Substitutions in a minibinder against the hydrolase MhqD

Target, hydrolase MhqD: MNYFYQKNNNDTLIVLFHGTGGNEYQLLQLMGDVYHNADILSFEGNFGEGISRRFFPPLVNGQLERERYNEAVQSFMSIWDTLKLQYRHIVLIGYSNGANFIIGLLEQGIKVDEAILMHPSNLGYDISNASSAIRIILTAGANDYIAPAGQVKQLEQQFATKFKDVKFILLDGGHELDEQEAITIKSYVN

Starting binder: MLEEVQEVQKFDDRDGESIVYRVFVTEDGEFVIVRTSDDDETDGEDDMPEWLVDYLFKQARRLA

Every structure and binding outcome described here is a computational prediction, not a measurement.

1. The first variant has methionine in place of the binder's Gln6, a first-strand residue that lies against target Gln6 and hydrogen-bonds to target Asn8. Predicted affinity increases greatly. Met6 gives up the hydrogen bond but touches both residues, while the binder's Lys58 loses a salt bridge to target Asp33. A flexible nonpolar chain probably costs less to bury here than an amide. This variant becomes the parent sequence.

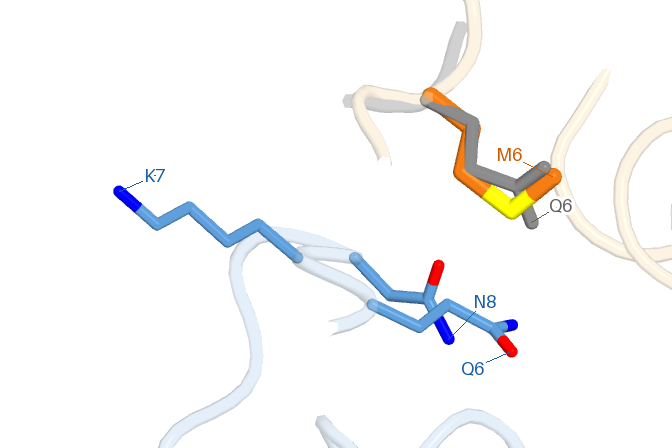
Methionine in place of binder Gln6 near target Gln6, Lys7 and Asn8, with the old side chain gray, the new one orange and target residues blue. These views use one predicted model apiece and draw its polar contacts as dashes; only those that persist from model to model count as bonds in the text.

2. Glutamine is tried in place of Leu63, which sits at the end of the binder's helix against target Asn8 and Asn37. Predicted binding is reduced. Gln63 hydrogen-bonds to Asn8 but leaves Asn37, suggesting that a polar bond does not make up for leucine's broader contact.

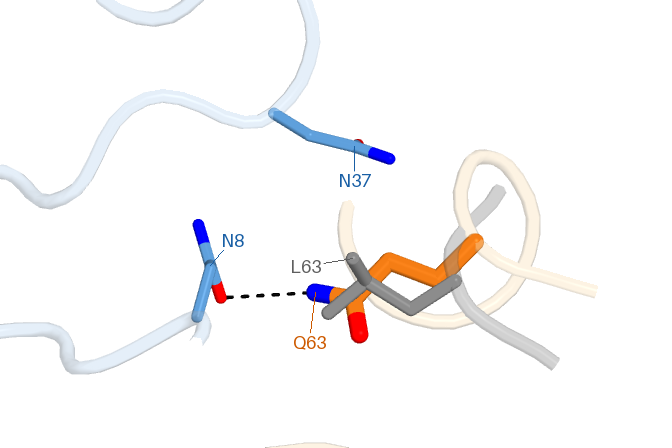
Glutamine in place of binder Leu63, with target Asn8 and Asn37.

3. Threonine goes in place of Asp13, a binder loop residue that hydrogen-bonds to the backbone of target Met1 and, through its own backbone, to target Asn2. The substitution is predicted to destabilize the complex severely. Thr13 keeps the Met1 contacts but loses the Asn2 bond. Aspartate's shape and charge may better suit the target's amino terminus.

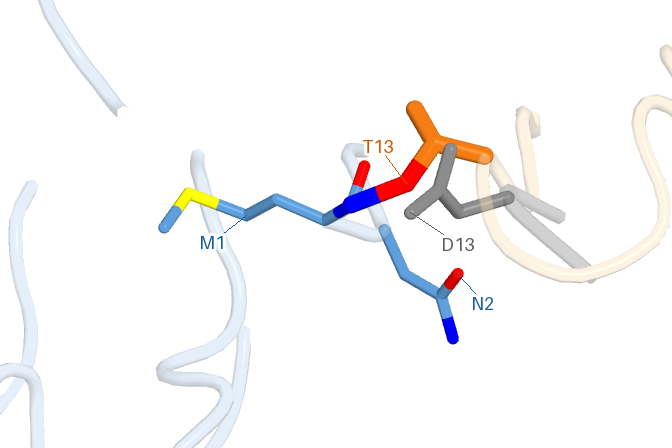
Threonine in place of binder Asp13, with target Met1 and Asn2.

4. This variant has alanine in place of Glu7, which makes a backbone hydrogen bond and a salt bridge with target Lys7, and isoleucine in place of Leu63, beside target Asn8 and Asn37. It is predicted to bind far worse. The backbone bond survives, but the salt bridge and the Asn37 contact disappear; either loss could contribute.

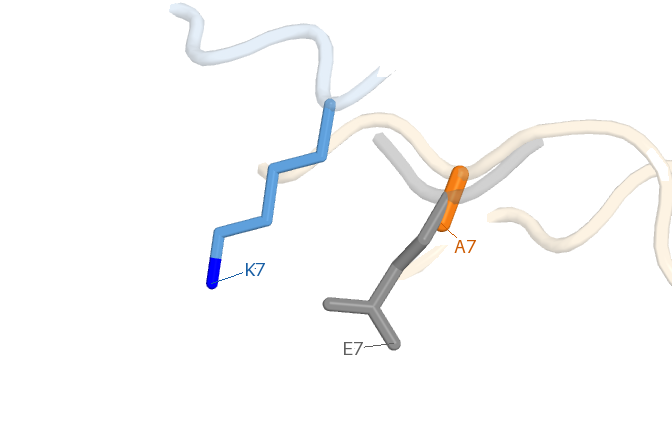
Alanine in place of binder Glu7, with target Lys7.

5. Lysine in place of the binder's Glu7 reverses the charge of the salt-bridge partner of target Lys7. Predicted affinity decreases. The backbones still pair, but two positive side chains are now neighbors, a likely source of the penalty.

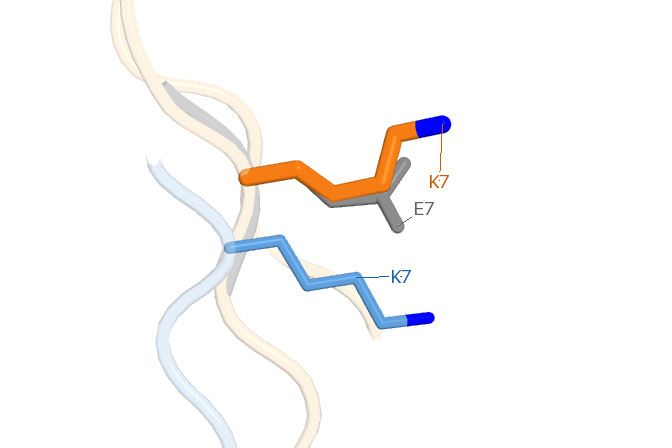
Lysine in place of binder Glu7, with target Lys7.

6. Glycine stands in place of both Glu7, the partner of target Lys7, and Phe11, which bonds to the backbone of target Tyr3 and rests against that residue. The pair is expected to hurt badly. Both backbone bonds remain, but the side-chain contacts vanish, and new bonds from the binder's Gln9 fail to compensate. Glycines probably also loosen the strand.

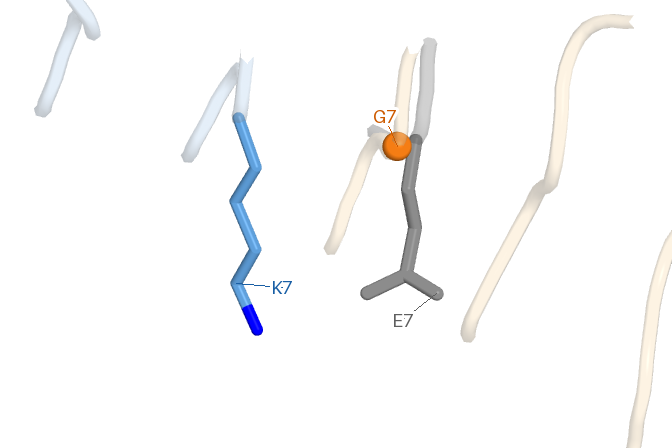
Glycine in place of binder Glu7, with target Lys7.

7. Aspartate in place of Glu7, glutamate in place of Phe11 and serine in place of Asp13 alter the binder residues that meet target Lys7, Tyr3, Met1 and Asn2. Predicted binding is sharply reduced. No reliable binding arrangement emerges, so the contacts cannot show which substitution is responsible.

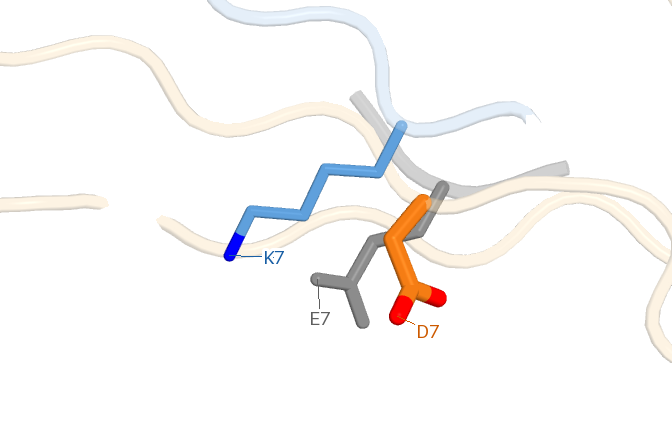
Aspartate in place of binder Glu7, with target Lys7.

8. The next variant has threonine in place of Asp12, which grazes target Asn2, and tyrosine in place of the helix residue Gln59, which lightly brushes target Gln6 and Asn8. It is predicted to bind worse. Thr12 remains peripheral, while Tyr59 hydrogen-bonds to target Asn8 and the Ala38 backbone and touches Asn37 and Ile40. These added contacts leave the decline unexplained.

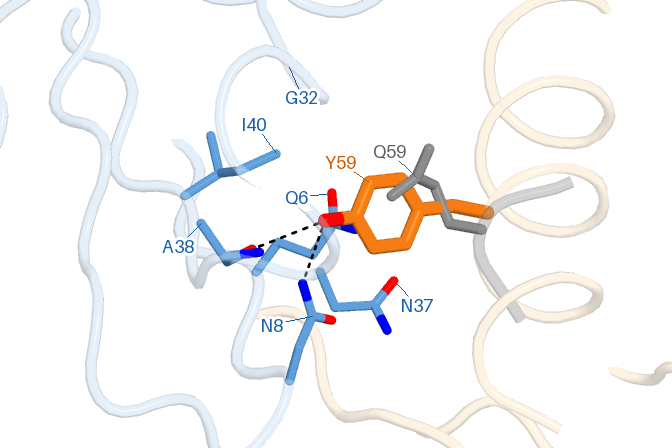
Tyrosine in place of binder Gln59, with target Gln6, Asn8, Gly32, Asn37, Ala38 and Ile40.

9. Isoleucine goes in place of Gln9, whose backbone pairs with target Tyr5, and glycine in place of Arg62, which forms a salt bridge with target Asp33 but lies near the like-charged target Lys186. Predicted affinity increases. Ile9 keeps the pairing and lies against target Tyr5 and Lys7, and the Gly62 backbone bonds to target Asn37, although the binder's Glu7 loses its salt bridge. Better strand packing, relief of repulsion or both may be responsible. The parent sequence now includes both substitutions.

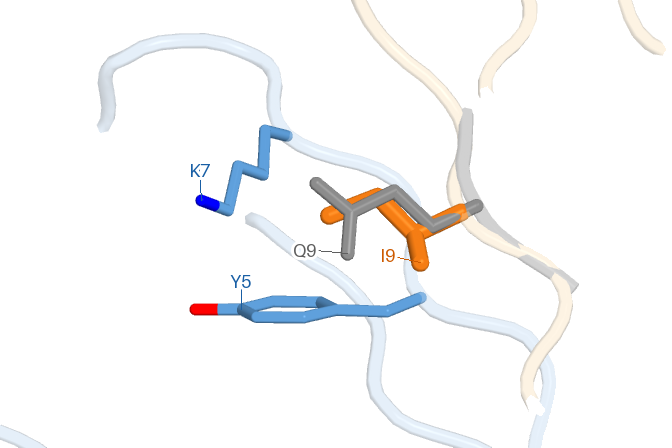
Isoleucine in place of binder Gln9, with target Tyr5 and Lys7.

10. Aspartate in place of Met6 and leucine in place of Gln59 change two binder neighbors of target Gln6, the first touching it and the second now hydrogen-bonded to it. Predicted affinity decreases steeply, and the model cannot place the binder with confidence. Burying a charge at position 6 may be costly, but the effects are not separated.

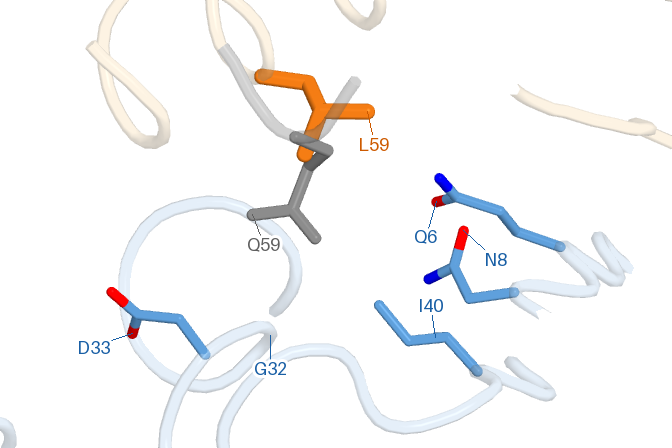
Leucine in place of binder Gln59, with target Gln6, Asn8, Gly32, Asp33 and Ile40.

11. Lysine is tested in place of the binder's Gly62, whose backbone bonds to target Asn37. Predicted binding is essentially unchanged. Lys62 exchanges that bond for a salt bridge with target Asp33, apparently an even trade. The parent sequence keeps glycine.

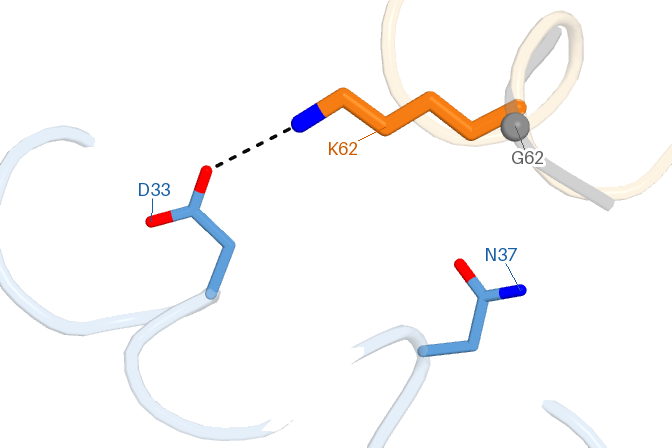
Lysine in place of binder Gly62, with target Asp33 and Asn37.

12. The binder's first strand receives phenylalanine in place of Met6, threonine in place of Val8 and leucine in place of Phe11. The original residues touch target Gln6, Phe4 and Tyr3. The combination is predicted to destabilize the complex greatly, and no dependable structure of it results. The strand may need its particular nonpolar shapes, though no single substitution can be blamed.

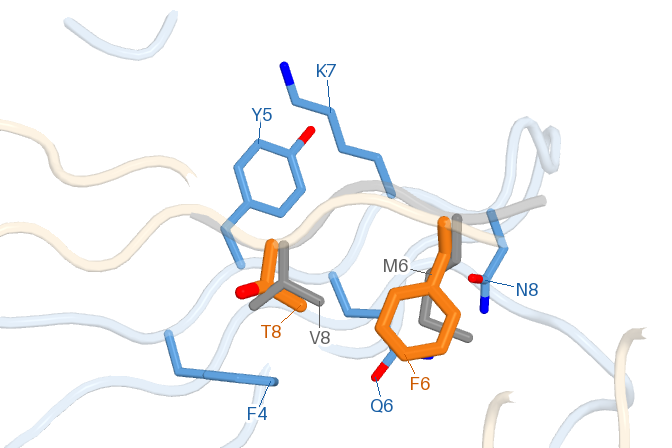
Threonine in place of binder Val8 and phenylalanine in place of Met6, with target Phe4, Tyr5, Gln6, Lys7 and Asn8.

13. Serine goes in place of Lys58, a binder helix residue with no consistent target contact in the parent sequence. Predicted affinity stays about level. Ser58 also stays clear of the target, which probably explains the tolerance. Lys58 is retained.

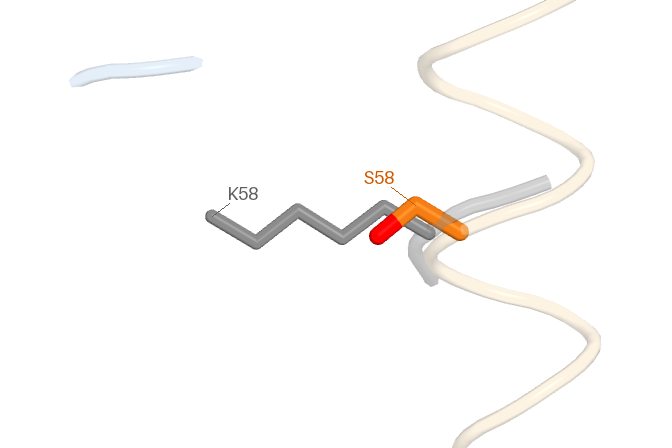
Serine in place of binder Lys58, with no target residue near enough to show.

14. This variant has alanine in place of Lys10, which hydrogen-bonds to target Tyr25; isoleucine in place of Leu52, against target Phe4 and Tyr25; and methionine in place of Leu63, against target Asn8 and Asn37. Predicted binding is much reduced. Ala10 only grazes target Tyr3, Ile52 loses Phe4 and Met63 loses Asn37. Contact thins at several sites, and the cost may be shared.

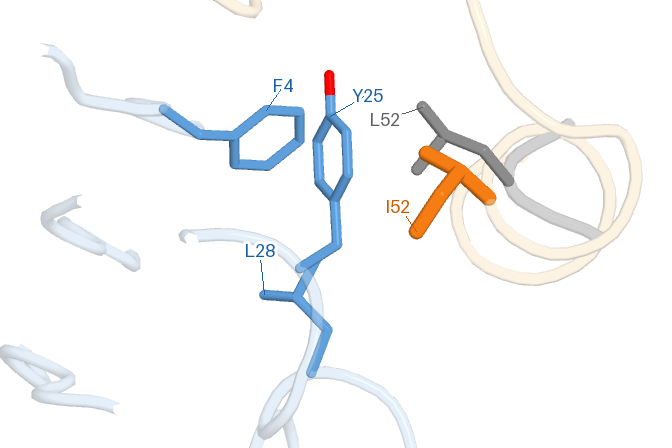
Isoleucine in place of binder Leu52, with target Phe4, Tyr25 and Leu28.

15. Isoleucine goes in place of Lys10, phenylalanine in place of Tyr55 and arginine in place of Gln59. Lys10 hydrogen-bonds to target Tyr25, the other two bond to target Gln6, and Tyr55 also touches target Leu28 and Gln29. The set is expected to help. Ile10 meets target Phe4, and Phe55 keeps Leu28 and Gln29 while leaving Gln6. Arg59 bonds to Gln6 and the backbones of target Gly32 and Ala38, and lies against target Ile40. The binder's Glu7 also regains its salt bridge. Added nonpolar contact and arginine's reach are both plausible causes, and all three substitutions enter the parent sequence.

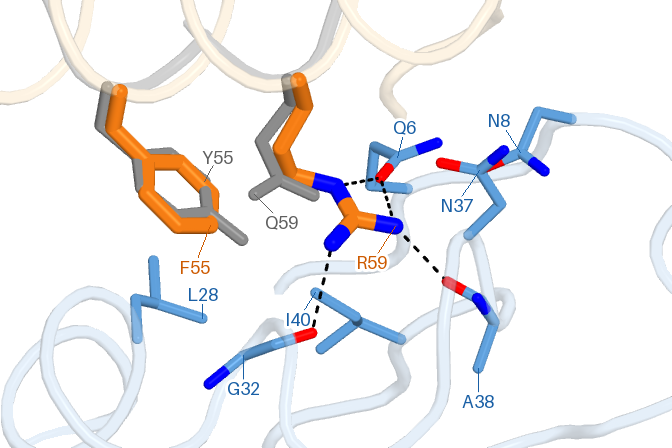
Arginine in place of binder Gln59 and phenylalanine in place of Tyr55, with target Gln6, Asn8, Leu28, Gly32, Asn37, Ala38 and Ile40.

16. Tyrosine is tried in place of Phe24, on the binder's second strand and without lasting target contact. Predicted binding is about the same. Tyr24 remains outside the interface, and a new salt bridge from the binder's Arg59 to target Asp33 brings no evident benefit. The parent sequence stands.

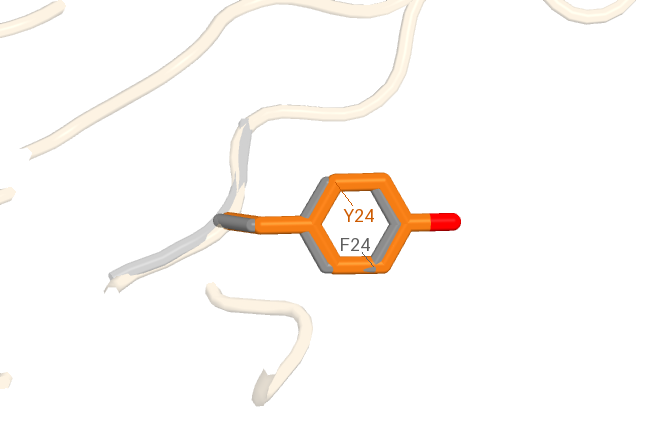
Tyrosine in place of binder Phe24, with no target residue within range.

17. The binder takes asparagine in place of Val5, tyrosine in place of Asp12 and glycine in place of Lys58. Val5 and Asp12 only skim target Asn8 and Asn2, respectively, and Lys58 has no regular partner. This variant is predicted to bind far worse, with its position on the target uncertain. Such marginal contacts do not explain the drop; asparagine in the strand or glycine in the helix may weaken the binder's fold.

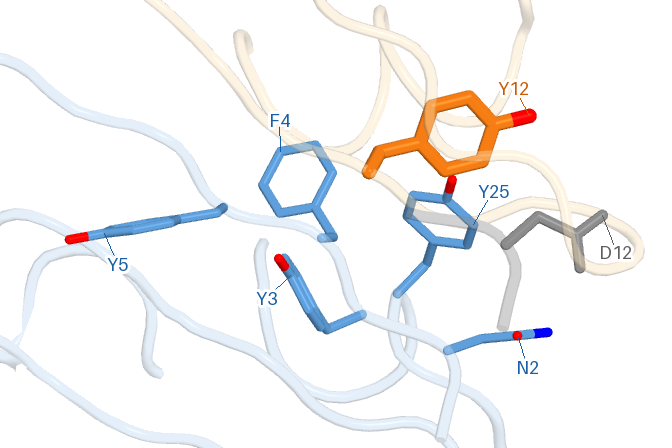
Tyrosine in place of binder Asp12, overlaid on the parent sequence's pose, with target Asn2, Tyr3, Phe4, Tyr5 and Tyr25.

18. Asparagine goes in place of Thr26, a second-strand residue away from the interface, and lysine in place of Gly62, whose backbone bonds to target Asn37. Predicted affinity decreases. Binder Lys62 and Arg59 both form salt bridges with target Asp33, while positions 62 and 63 lose Asn37. Since Lys62 is neutral in variant 11, the cause may be Asn26 or the proximity of Lys62 to the newer Arg59.

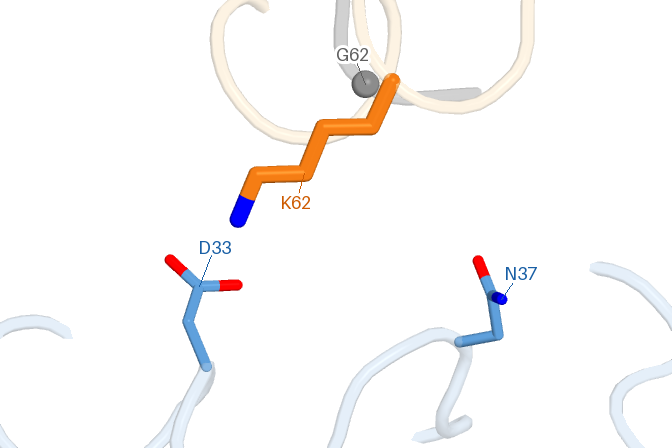
Lysine in place of binder Gly62, with target Asp33 and Asn37.

The best design is variant 15, which carries Met6, Ile9, Ile10, Phe55, Arg59 and Gly62 and is predicted to bind far better than the starting binder.

Final binder: MLEEVMEVIIFDDRDGESIVYRVFVTEDGEFVIVRTSDDDETDGEDDMPEWLVDFLFKRARGLA

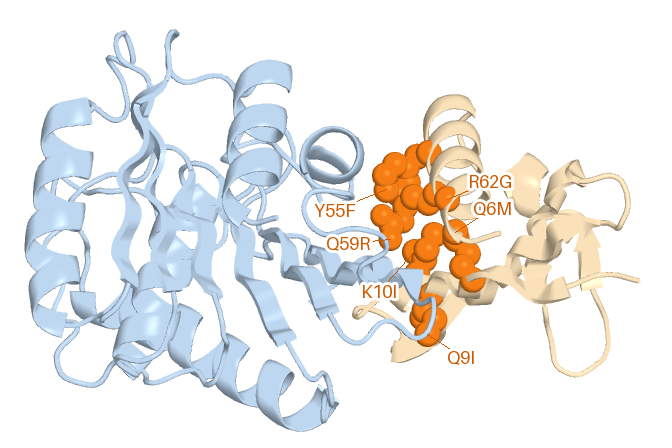
The final complex, with the target pale blue, the binder pale orange and side chains that differ from the start as orange spheres.

The predictions favor a binder strand whose positions 7, 9 and 11 pair with the backbones of target Lys7, Tyr5 and Tyr3. Its preferred side chains are mostly nonpolar: methionine at 6, the clearest single gain, valine at 8, isoleucine at 9 and 10, and phenylalanine at 11, together covering target Tyr3 through Gln6. Glutamate suits position 7, opposite target Lys7, and aspartate suits position 13, at the target's amino terminus.

On the binder's helix, the favored design sets Trp51, Leu52 and Phe55 against target Tyr25, Phe4, Leu28 and Gln29. Arg59 supplies a long hydrogen-bond donor for target Gln6, Gly32 and Ala38, and Leu63 spans target Asn8 and Asn37. Apart from Met6, the adopted substitutions are supported only in combination.

The predictions argue against lysine at 7, threonine at 13 and glutamine at 63, and, less directly, against glycines in the pairing strand or a charge at 6. Salt bridges to target Asp33 bring no clear gain in predicted affinity, and extra polar contacts alone are a poor guide to improvement.